Scientist: The target is the HTH domain-containing protein from Aerococcus agrisoli: MNNSRRNTMRHMLSHADLRKLEMIEYLSSHRGLQNIQDLAEKLNVSERTLKEDIEGILEYDKIFDLKYYTNHIALRFQNNQSIQTVYKYVLSNSDAFRLIEALLYHGSMSMEEMVDHLFLSRSTIYRILPNIKKALETQFNISISNTPLSFVGK

The starting binder is: MFRDIVAGILVYYMSEEDYSDQEVIAAYYLIYQKVLELYKKGKVDEDDEELDEEDEEEILEALEELLSQ

Co-folded model of the target and the binder:
Amino acid sequence: MNNSRRNTMRHMLSHADLRKLEMIEYLSSHRGLQNIQDLAEKLNVSERTLKEDIEGILEYDKIFDLKYYTNHIALRFQNNQSIQTVYKYVLSNSDAFRLIEALLYHGSMSMEEMVDHLFLSRSTIYRILPNIKKALETQFNISISNTPLSFVGK
Amino acid sequence: MFRDIVAGILVYYMSEEDYSDQEVIAAYYLIYQKVLELYKKGKVDEDDEELDEEDEEEILEALEELLSQ
Repeated sequence: MNNSRRNTMRHMLSHADLRKLEMIEYLSSHRGLQNIQDLAEKLNVSERTLKEDIEGILEYDKIFDLKYYTNHIALRFQNNQSIQTVYKYVLSNSDAFRLIEALLYHGSMSMEEMVDHLFLSRSTIYRILPNIKKALETQFNISISNTPLSFVGK
Repeated sequence: MFRDIVAGILVYYMSEEDYSDQEVIAAYYLIYQKVLELYKKGKVDEDDEELDEEDEEEILEALEELLSQ
């Protein structure tokens, strides 16, 4: 496995998500307890940032077991889980993908409904729409109406 | 809603080359649309983790056509 394949999707993920993925990949490939200071150096982050990232992956308790002590951490995937499961979770929570999913699954939504559905502000939704519009217009000749939000075209 | 299936296909197909954000977004849309079509035909459920190999292969072929341009 190589790092070039991860680079394909890095632009769709936040910097914090990328750090978390790198941490999980490292811990899953290195058995035993890892020293927190050494891990922070390996990942080129501060210990404070590393601890914040660890707190952020606690929600993945259905994917892996995390043994987190004051100075050490270990990660072991649960049965039938792997790094691929983590990639699926992180990508599924992408704001752009969640917006596309909502429109495809539900058809159309008002902006107010989309705000409530995604738990995102109107300004955040307006910020991500241009990239989606550009991608779909380029490849599929599809546009997005805003009143209501819906895919239109073809 | 089909999260394991759609994300799994996206990760499988797009992990090997550098794709632009636009290509990744387009791929996600295509995959989800195809899976939704299968759902409407009763061939997949919302909580399924995988598709039949034939259905997955059809989606991968469609992705190849989309992204080879």

Colleague: All structures and outcomes here are computed predictions, with nothing measured in a lab.

Scientist: The first round is p.Tyr32Ala, in the binder's second helix, where tyrosine rests against target Glu101 and Leu104. Is predicted binding worse or better?

Colleague: Neither; about unchanged. Ala32 only grazes Leu104, and binder Phe2 and Glu46 lose target Tyr105. Binder Arg3 gains contacts with target Ser92, Arg98 and Glu101, which may compensate. The starting design remains the parent, the best so far, on which each replacement is made.

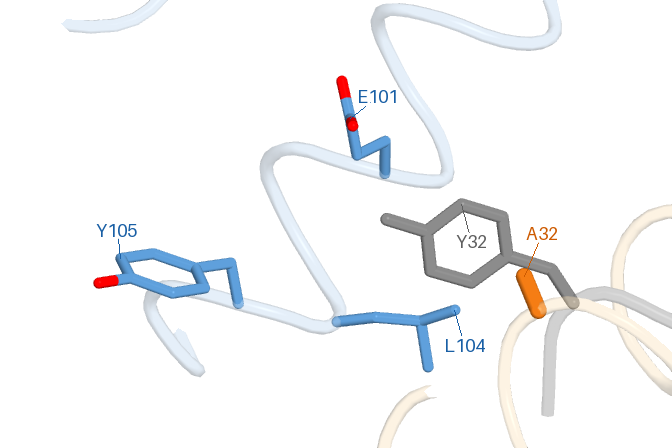
Binder p.Tyr32Ala, with the old side chain gray, the new one orange, and target Glu101, Leu104 and Tyr105 blue. Each close-up shows one of several predicted models, with close polar atoms joined by dashes; the text counts only contacts that most of the models share.

Scientist: In the same helix, Asp21 lies against target His11 and Met12. What's the likely effect of p.Asp21Asn?

Colleague: Likely no real change, so the parent stays. Asn21 only brushes both residues, suggesting that neither the negative charge nor close contact is essential here.

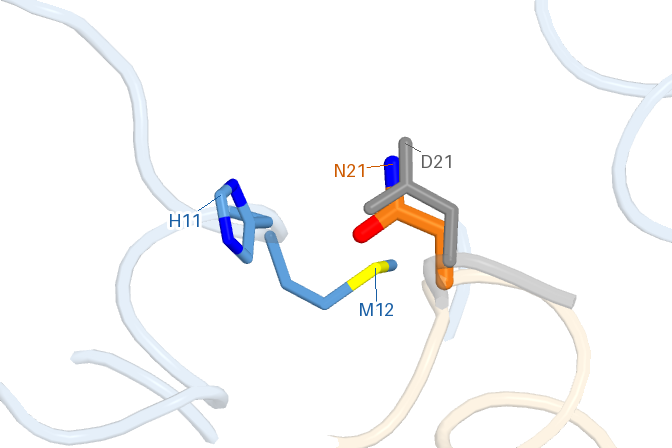
Binder p.Asp21Asn beside target His11 and Met12.

Scientist: Met1, in the binder's opening loop, touches target Glu101 and Tyr105. True or false: relative to the parent, p.Met1Phe is predicted to favor binding.

Colleague: False; it looks unaffected, and methionine stays. Phe1 still meets Tyr105, and its backbone hydrogen-bonds to Glu101. Either nonpolar side chain seems adequate beside that ring.

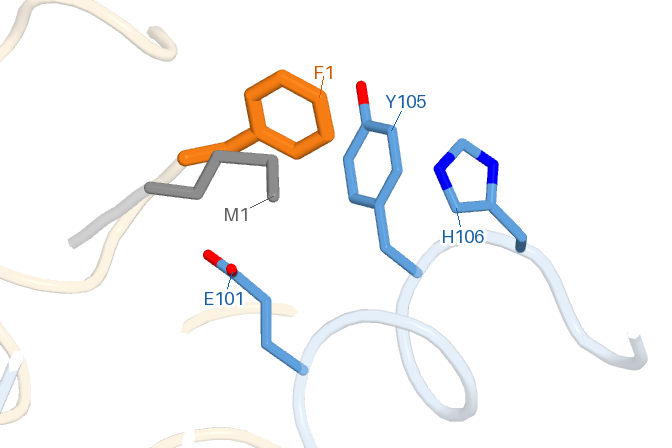
Binder p.Met1Phe with target Glu101, Tyr105 and His106.

Scientist: Binder Tyr29, in the second helix, nestles among target Ile100, Leu104, Leu136, Phe140, Ile142 and Phe151. What is the expected binding outcome of p.Tyr29Leu?

Colleague: Probably greatly diminished binding, so it is dropped. The variant cannot be placed reliably, which leaves its contacts unknown. Leucine is hydrophobic too, but presumably lacks the reach and broad face needed to fill this pocket.

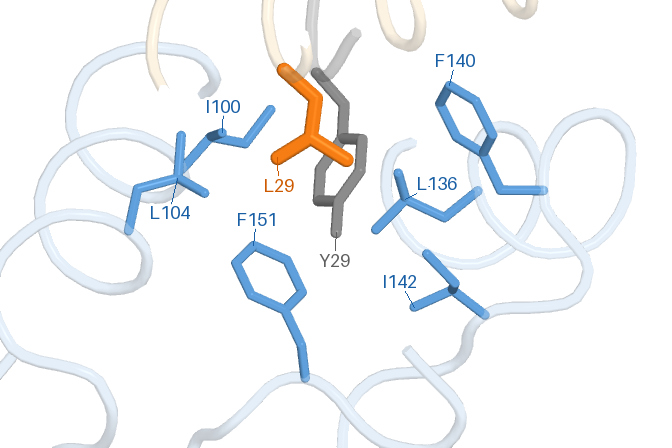
Binder p.Tyr29Leu among target Ile100, Leu104, Leu136, Phe140, Ile142 and Phe151.

Scientist: Glu16, in the loop after the binder's first helix, just skims target Arg5. Does the p.Glu16Ala variant retain less predicted affinity than the parent?

Colleague: No, about the same, and the parent stands. Ala16 has no stable partner, but there was probably little to lose. Elsewhere, binder Leu10 gains target Leu91, while binder Ile25 loses target Met12.

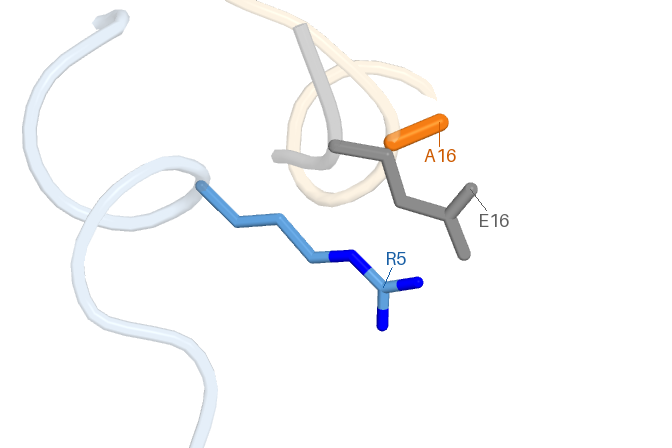
Binder p.Glu16Ala near target Arg5.

Scientist: Next door, the backbone of Glu17 hydrogen-bonds to target Thr8. Does p.Glu17Tyr improve modelled binding, or is it a liability?

Colleague: Neither; it's neutral and isn't kept. Tyr17 finds no lasting contact, but binder Met14 now leans on Thr8, perhaps offsetting the lost bond.

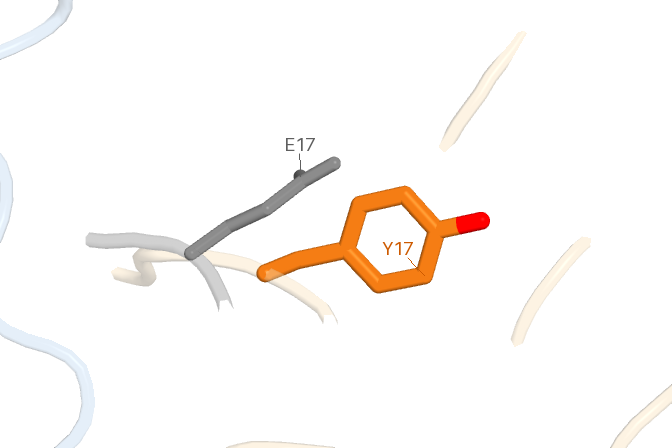
Binder p.Glu17Tyr, with the old binder overlaid on the new pose and no target residue near enough to draw.

Scientist: Arg3, in the binder's first helix, sits against target Ser92. Is predicted binding worse or better with p.Arg3Met?

Colleague: Neither, so arginine stays. Met3 keeps the Ser92 contact, which apparently needs no charge. Binder Leu10 and Asp18 also pick up target Leu91 and Ser4, respectively.

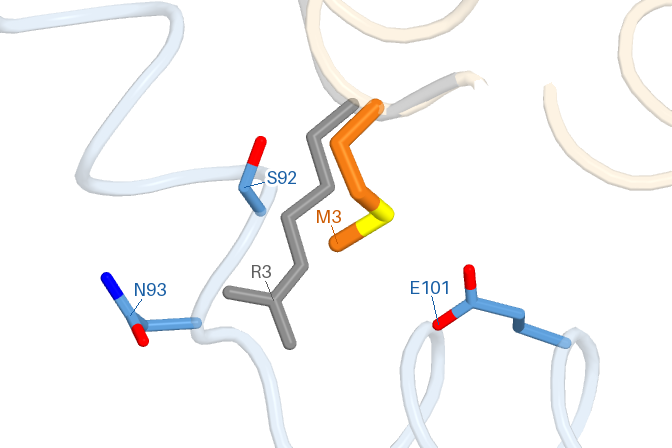
Binder p.Arg3Met with target Ser92, Asn93 and Glu101.

Scientist: Leu66, in the binder's third helix, meets target Gln139 and Phe140. What's the likely effect of p.Leu66Trp?

Colleague: Likely no real change; the parent holds. Trp66 keeps both partners and hydrogen-bonds to Gln139. Among other shifts, binder Arg3 forms a salt bridge with target Glu101, while binder Ile25 loses target Ile132. There seems to be room for bulk, but no reward.

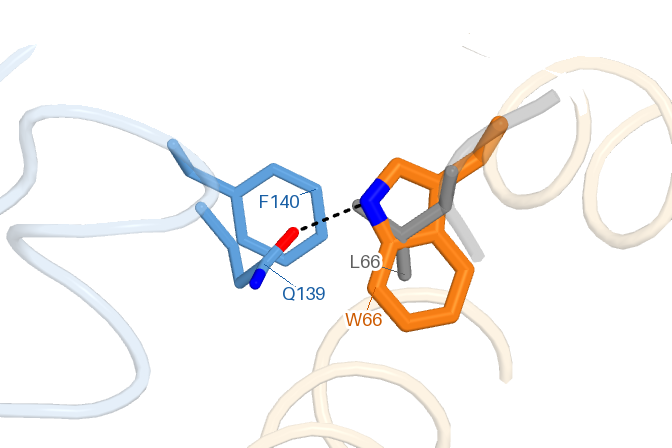
Binder p.Leu66Trp beside target Gln139 and Phe140.

Scientist: True or false: p.Leu66Val, shrinking that same leucine beside target Gln139 and Phe140, is predicted to favor binding.

Colleague: False; it looks unaffected, and leucine stays. Val66 holds Phe140 while binder Leu67 takes over Gln139. This site appears to accept hydrophobic residues of quite different sizes.

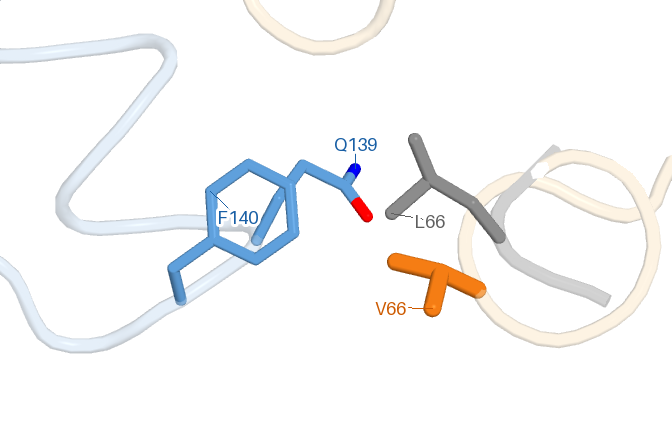
Binder p.Leu66Val beside target Gln139 and Phe140.

Scientist: Binder loop residue Tyr19 rests on target Thr8. What is the expected binding outcome of p.Tyr19Phe?

Colleague: Probably unchanged binding, so it isn't adopted. Phe19 also touches Thr8, suggesting that the ring supplies this contact and the hydroxyl is dispensable.

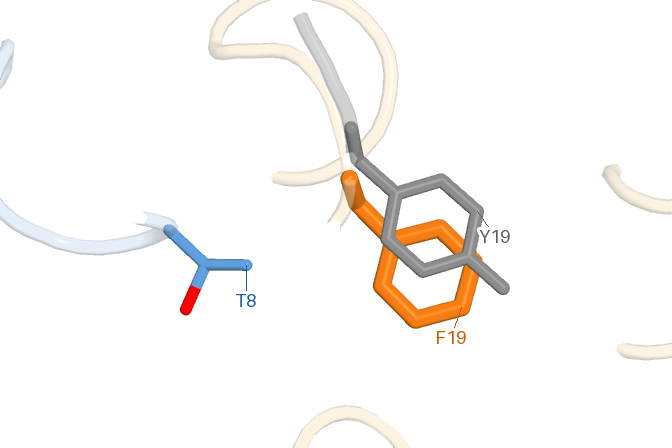
Binder p.Tyr19Phe next to target Thr8.

Scientist: Leu36, in the binder's second helix, contacts target Tyr105. Does the p.Leu36Lys variant retain less predicted affinity than the parent?

Colleague: Yes, it retains less and is discarded. Lys36 hydrogen-bonds to the backbone of target Leu104, but both it and binder Phe2 lose Tyr105. A charged side chain is probably a poor substitute for nonpolar cover on that ring, despite contacts gained elsewhere.

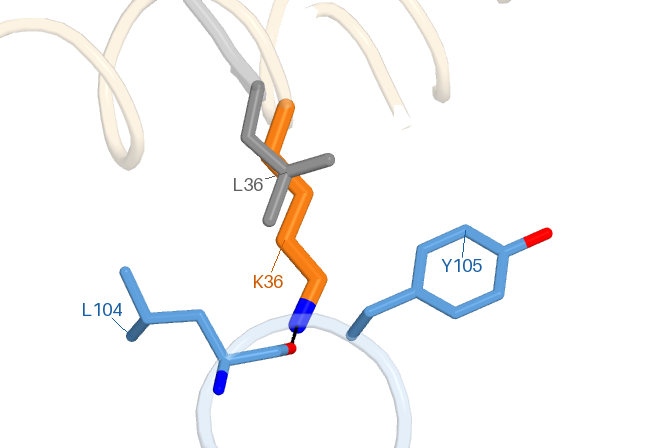
Binder p.Leu36Lys with target Leu104 and Tyr105.

Scientist: Phe2, in the binder's opening loop, also lies against target Tyr105. Does p.Phe2Trp improve computed binding, or is it a liability?

Colleague: Neither; it's neutral, leaving the parent in place. Trp2 keeps Tyr105, and binder Arg3 gains a salt bridge to target Glu101. The larger ring seems to do the same job.

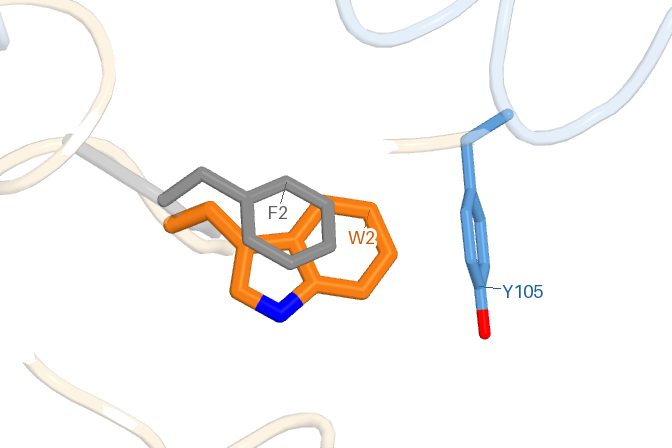
Binder p.Phe2Trp next to target Tyr105.

Scientist: Val24, in the binder's second helix, touches target Met12 and Phe97. Is predicted binding worse or better with p.Val24Ile?

Colleague: Better, and this becomes the parent. Ile24 keeps both partners and reaches target Met9, so its extra carbon plausibly fills spare hydrophobic space. Binder Met14 also gains Met9 and binder Leu36 gains target Leu104, although binder Asp21 and Ile25 lose target His11 and Met12, respectively.

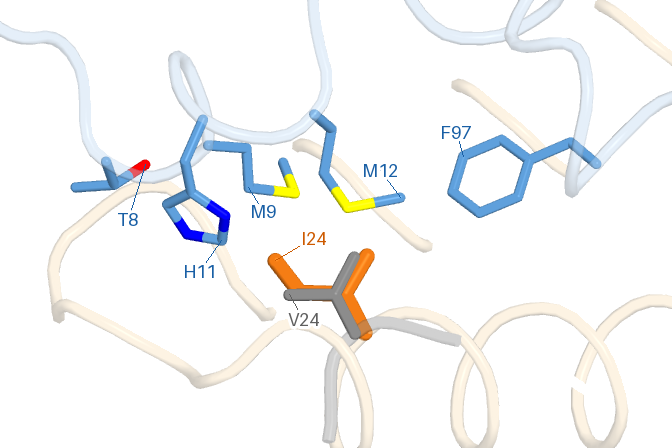
Binder p.Val24Ile among target Thr8, Met9, His11, Met12 and Phe97.

Scientist: In this parent, loop residue Ser15 hydrogen-bonds through its backbone to target Thr8. What's the likely effect of p.Ser15Met?

Colleague: Likely no real change, so serine stays. Met15 moves its backbone bond to target Arg5 and lies against both that residue and target Gln84. The loop seems to trade one set of contacts for a comparable one.

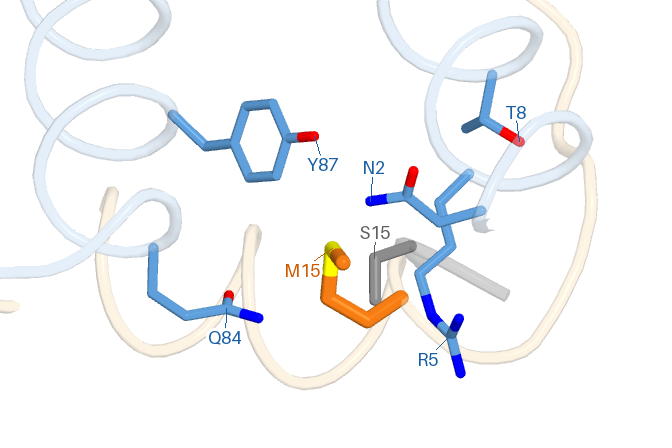
Binder p.Ser15Met with target Asn2, Arg5, Thr8, Gln84 and Tyr87.

Scientist: Binder Tyr32 still rests against target Glu101 and Leu104. True or false: relative to the parent, p.Tyr32Phe is predicted to favor binding.

Colleague: False; it is predicted to disfavor binding and is dropped. Phe32 keeps both partners, but amid gains elsewhere, binder Phe2, Arg3 and Leu10 lose target Tyr105, Asn93 and Met9, respectively. The missing hydroxyl is a tempting explanation, yet alanine lacks it too and was neutral, albeit in the earlier parent. The contacts don't settle why.

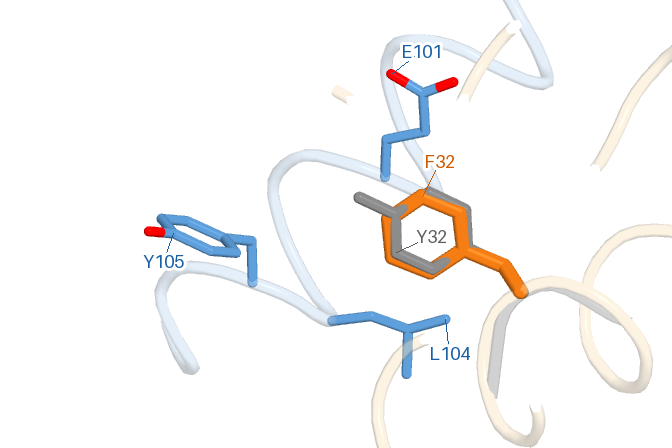
Binder p.Tyr32Phe with target Glu101, Leu104 and Tyr105.

Scientist: Glu46, in the loop after the binder's second helix, hydrogen-bonds to target Tyr105. What is the expected binding outcome of p.Glu46Gly?

Colleague: Probably unchanged binding; the parent stands. Gly46 makes no persistent contact, and binder Phe2 also leaves Tyr105, so neither interaction appears essential.

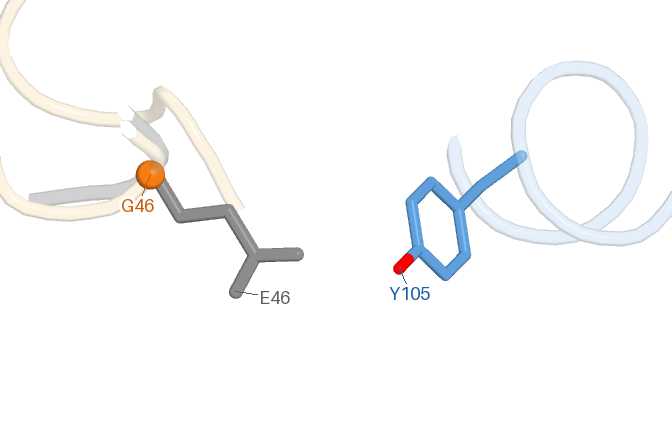
Binder p.Glu46Gly near target Tyr105.

Scientist: Back at binder Ser15, with its backbone bond to target Thr8, does the p.Ser15Gly variant retain less predicted affinity than the parent?

Colleague: No, about the same, and it isn't carried forward. Gly15 keeps the bond, which needs no side chain. Together with the methionine round, this suggests a permissive position.

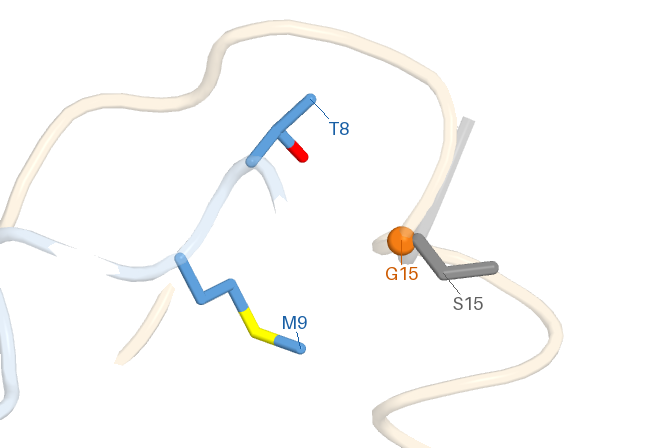
Binder p.Ser15Gly beside target Thr8 and Met9.

Scientist: Leu10, in the binder's first helix, contacts target Met9 and Phe97. Does p.Leu10Ile improve predicted binding, or is it a liability?

Colleague: It improves predicted binding and is kept. Ile10 retains only Phe97, and some contacts elsewhere lapse too. However, the backbone of binder Phe2 now hydrogen-bonds to target Glu101, while binder Arg3 bonds to the backbone of target Ser92 and meets target Arg98. Branching nearer the backbone may seat the helix differently, though the local contacts alone don't explain the gain.

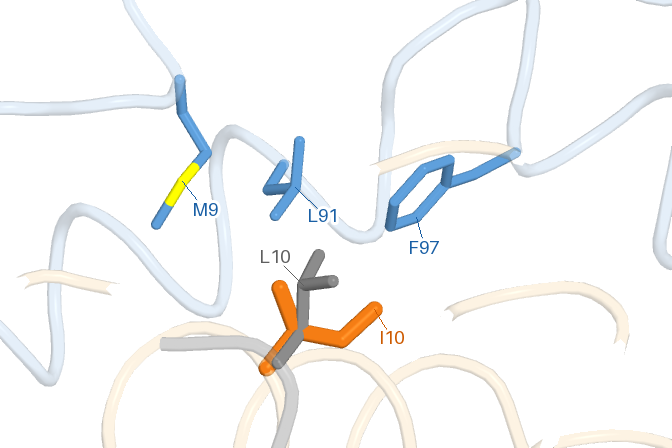
Binder p.Leu10Ile with target Met9, Leu91 and Phe97.

Scientist: Which design is best overall?

Colleague: The one carrying p.Val24Ile and p.Leu10Ile, predicted to bind far better than the start, with a confidently modelled interface: MFRDIVAGIIVYYMSEEDYSDQEIIAAYYLIYQKVLELYKKGKVDEDDEELDEEDEEEILEALEELLSQ

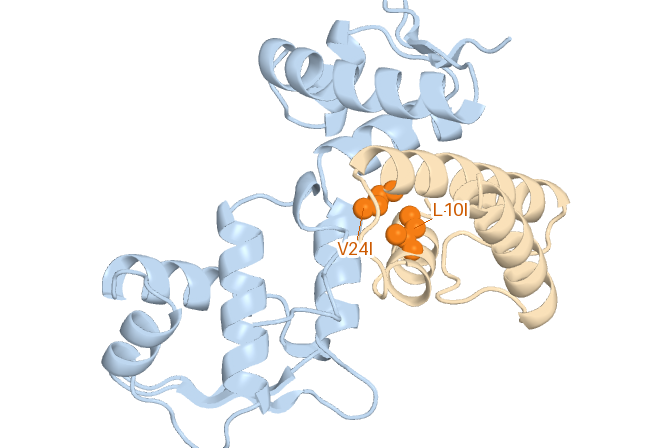
The whole final complex, with the target pale blue, the binder pale orange, and the side chains changed by p.Leu10Ile and p.Val24Ile as orange spheres.

Scientist: What does this target want from a binder?

Colleague: The predictions favor well-fitted hydrophobic side chains, chiefly along the binder's second helix. That means a large ring like Tyr29 in the pocket around target Leu104, Leu136 and Phe140, and nonpolar Leu36 against target Tyr105. They also favor isoleucine at binder positions 24 and 10, both meeting target Phe97, with Ile24 extending to target Met9 and Met12.

They argue against shrinking binder Tyr29 to leucine, putting lysine at 36, or using phenylalanine at 32. Binder positions 1, 2, 3, 21 and 66, and loop positions 15, 16, 17, 19 and 46, tolerate the replacements tried but gain nothing from them. Larger rings at the edges bring no predicted benefit; what the predictions reward is a small change of shape in the hydrophobic residues facing target Phe97.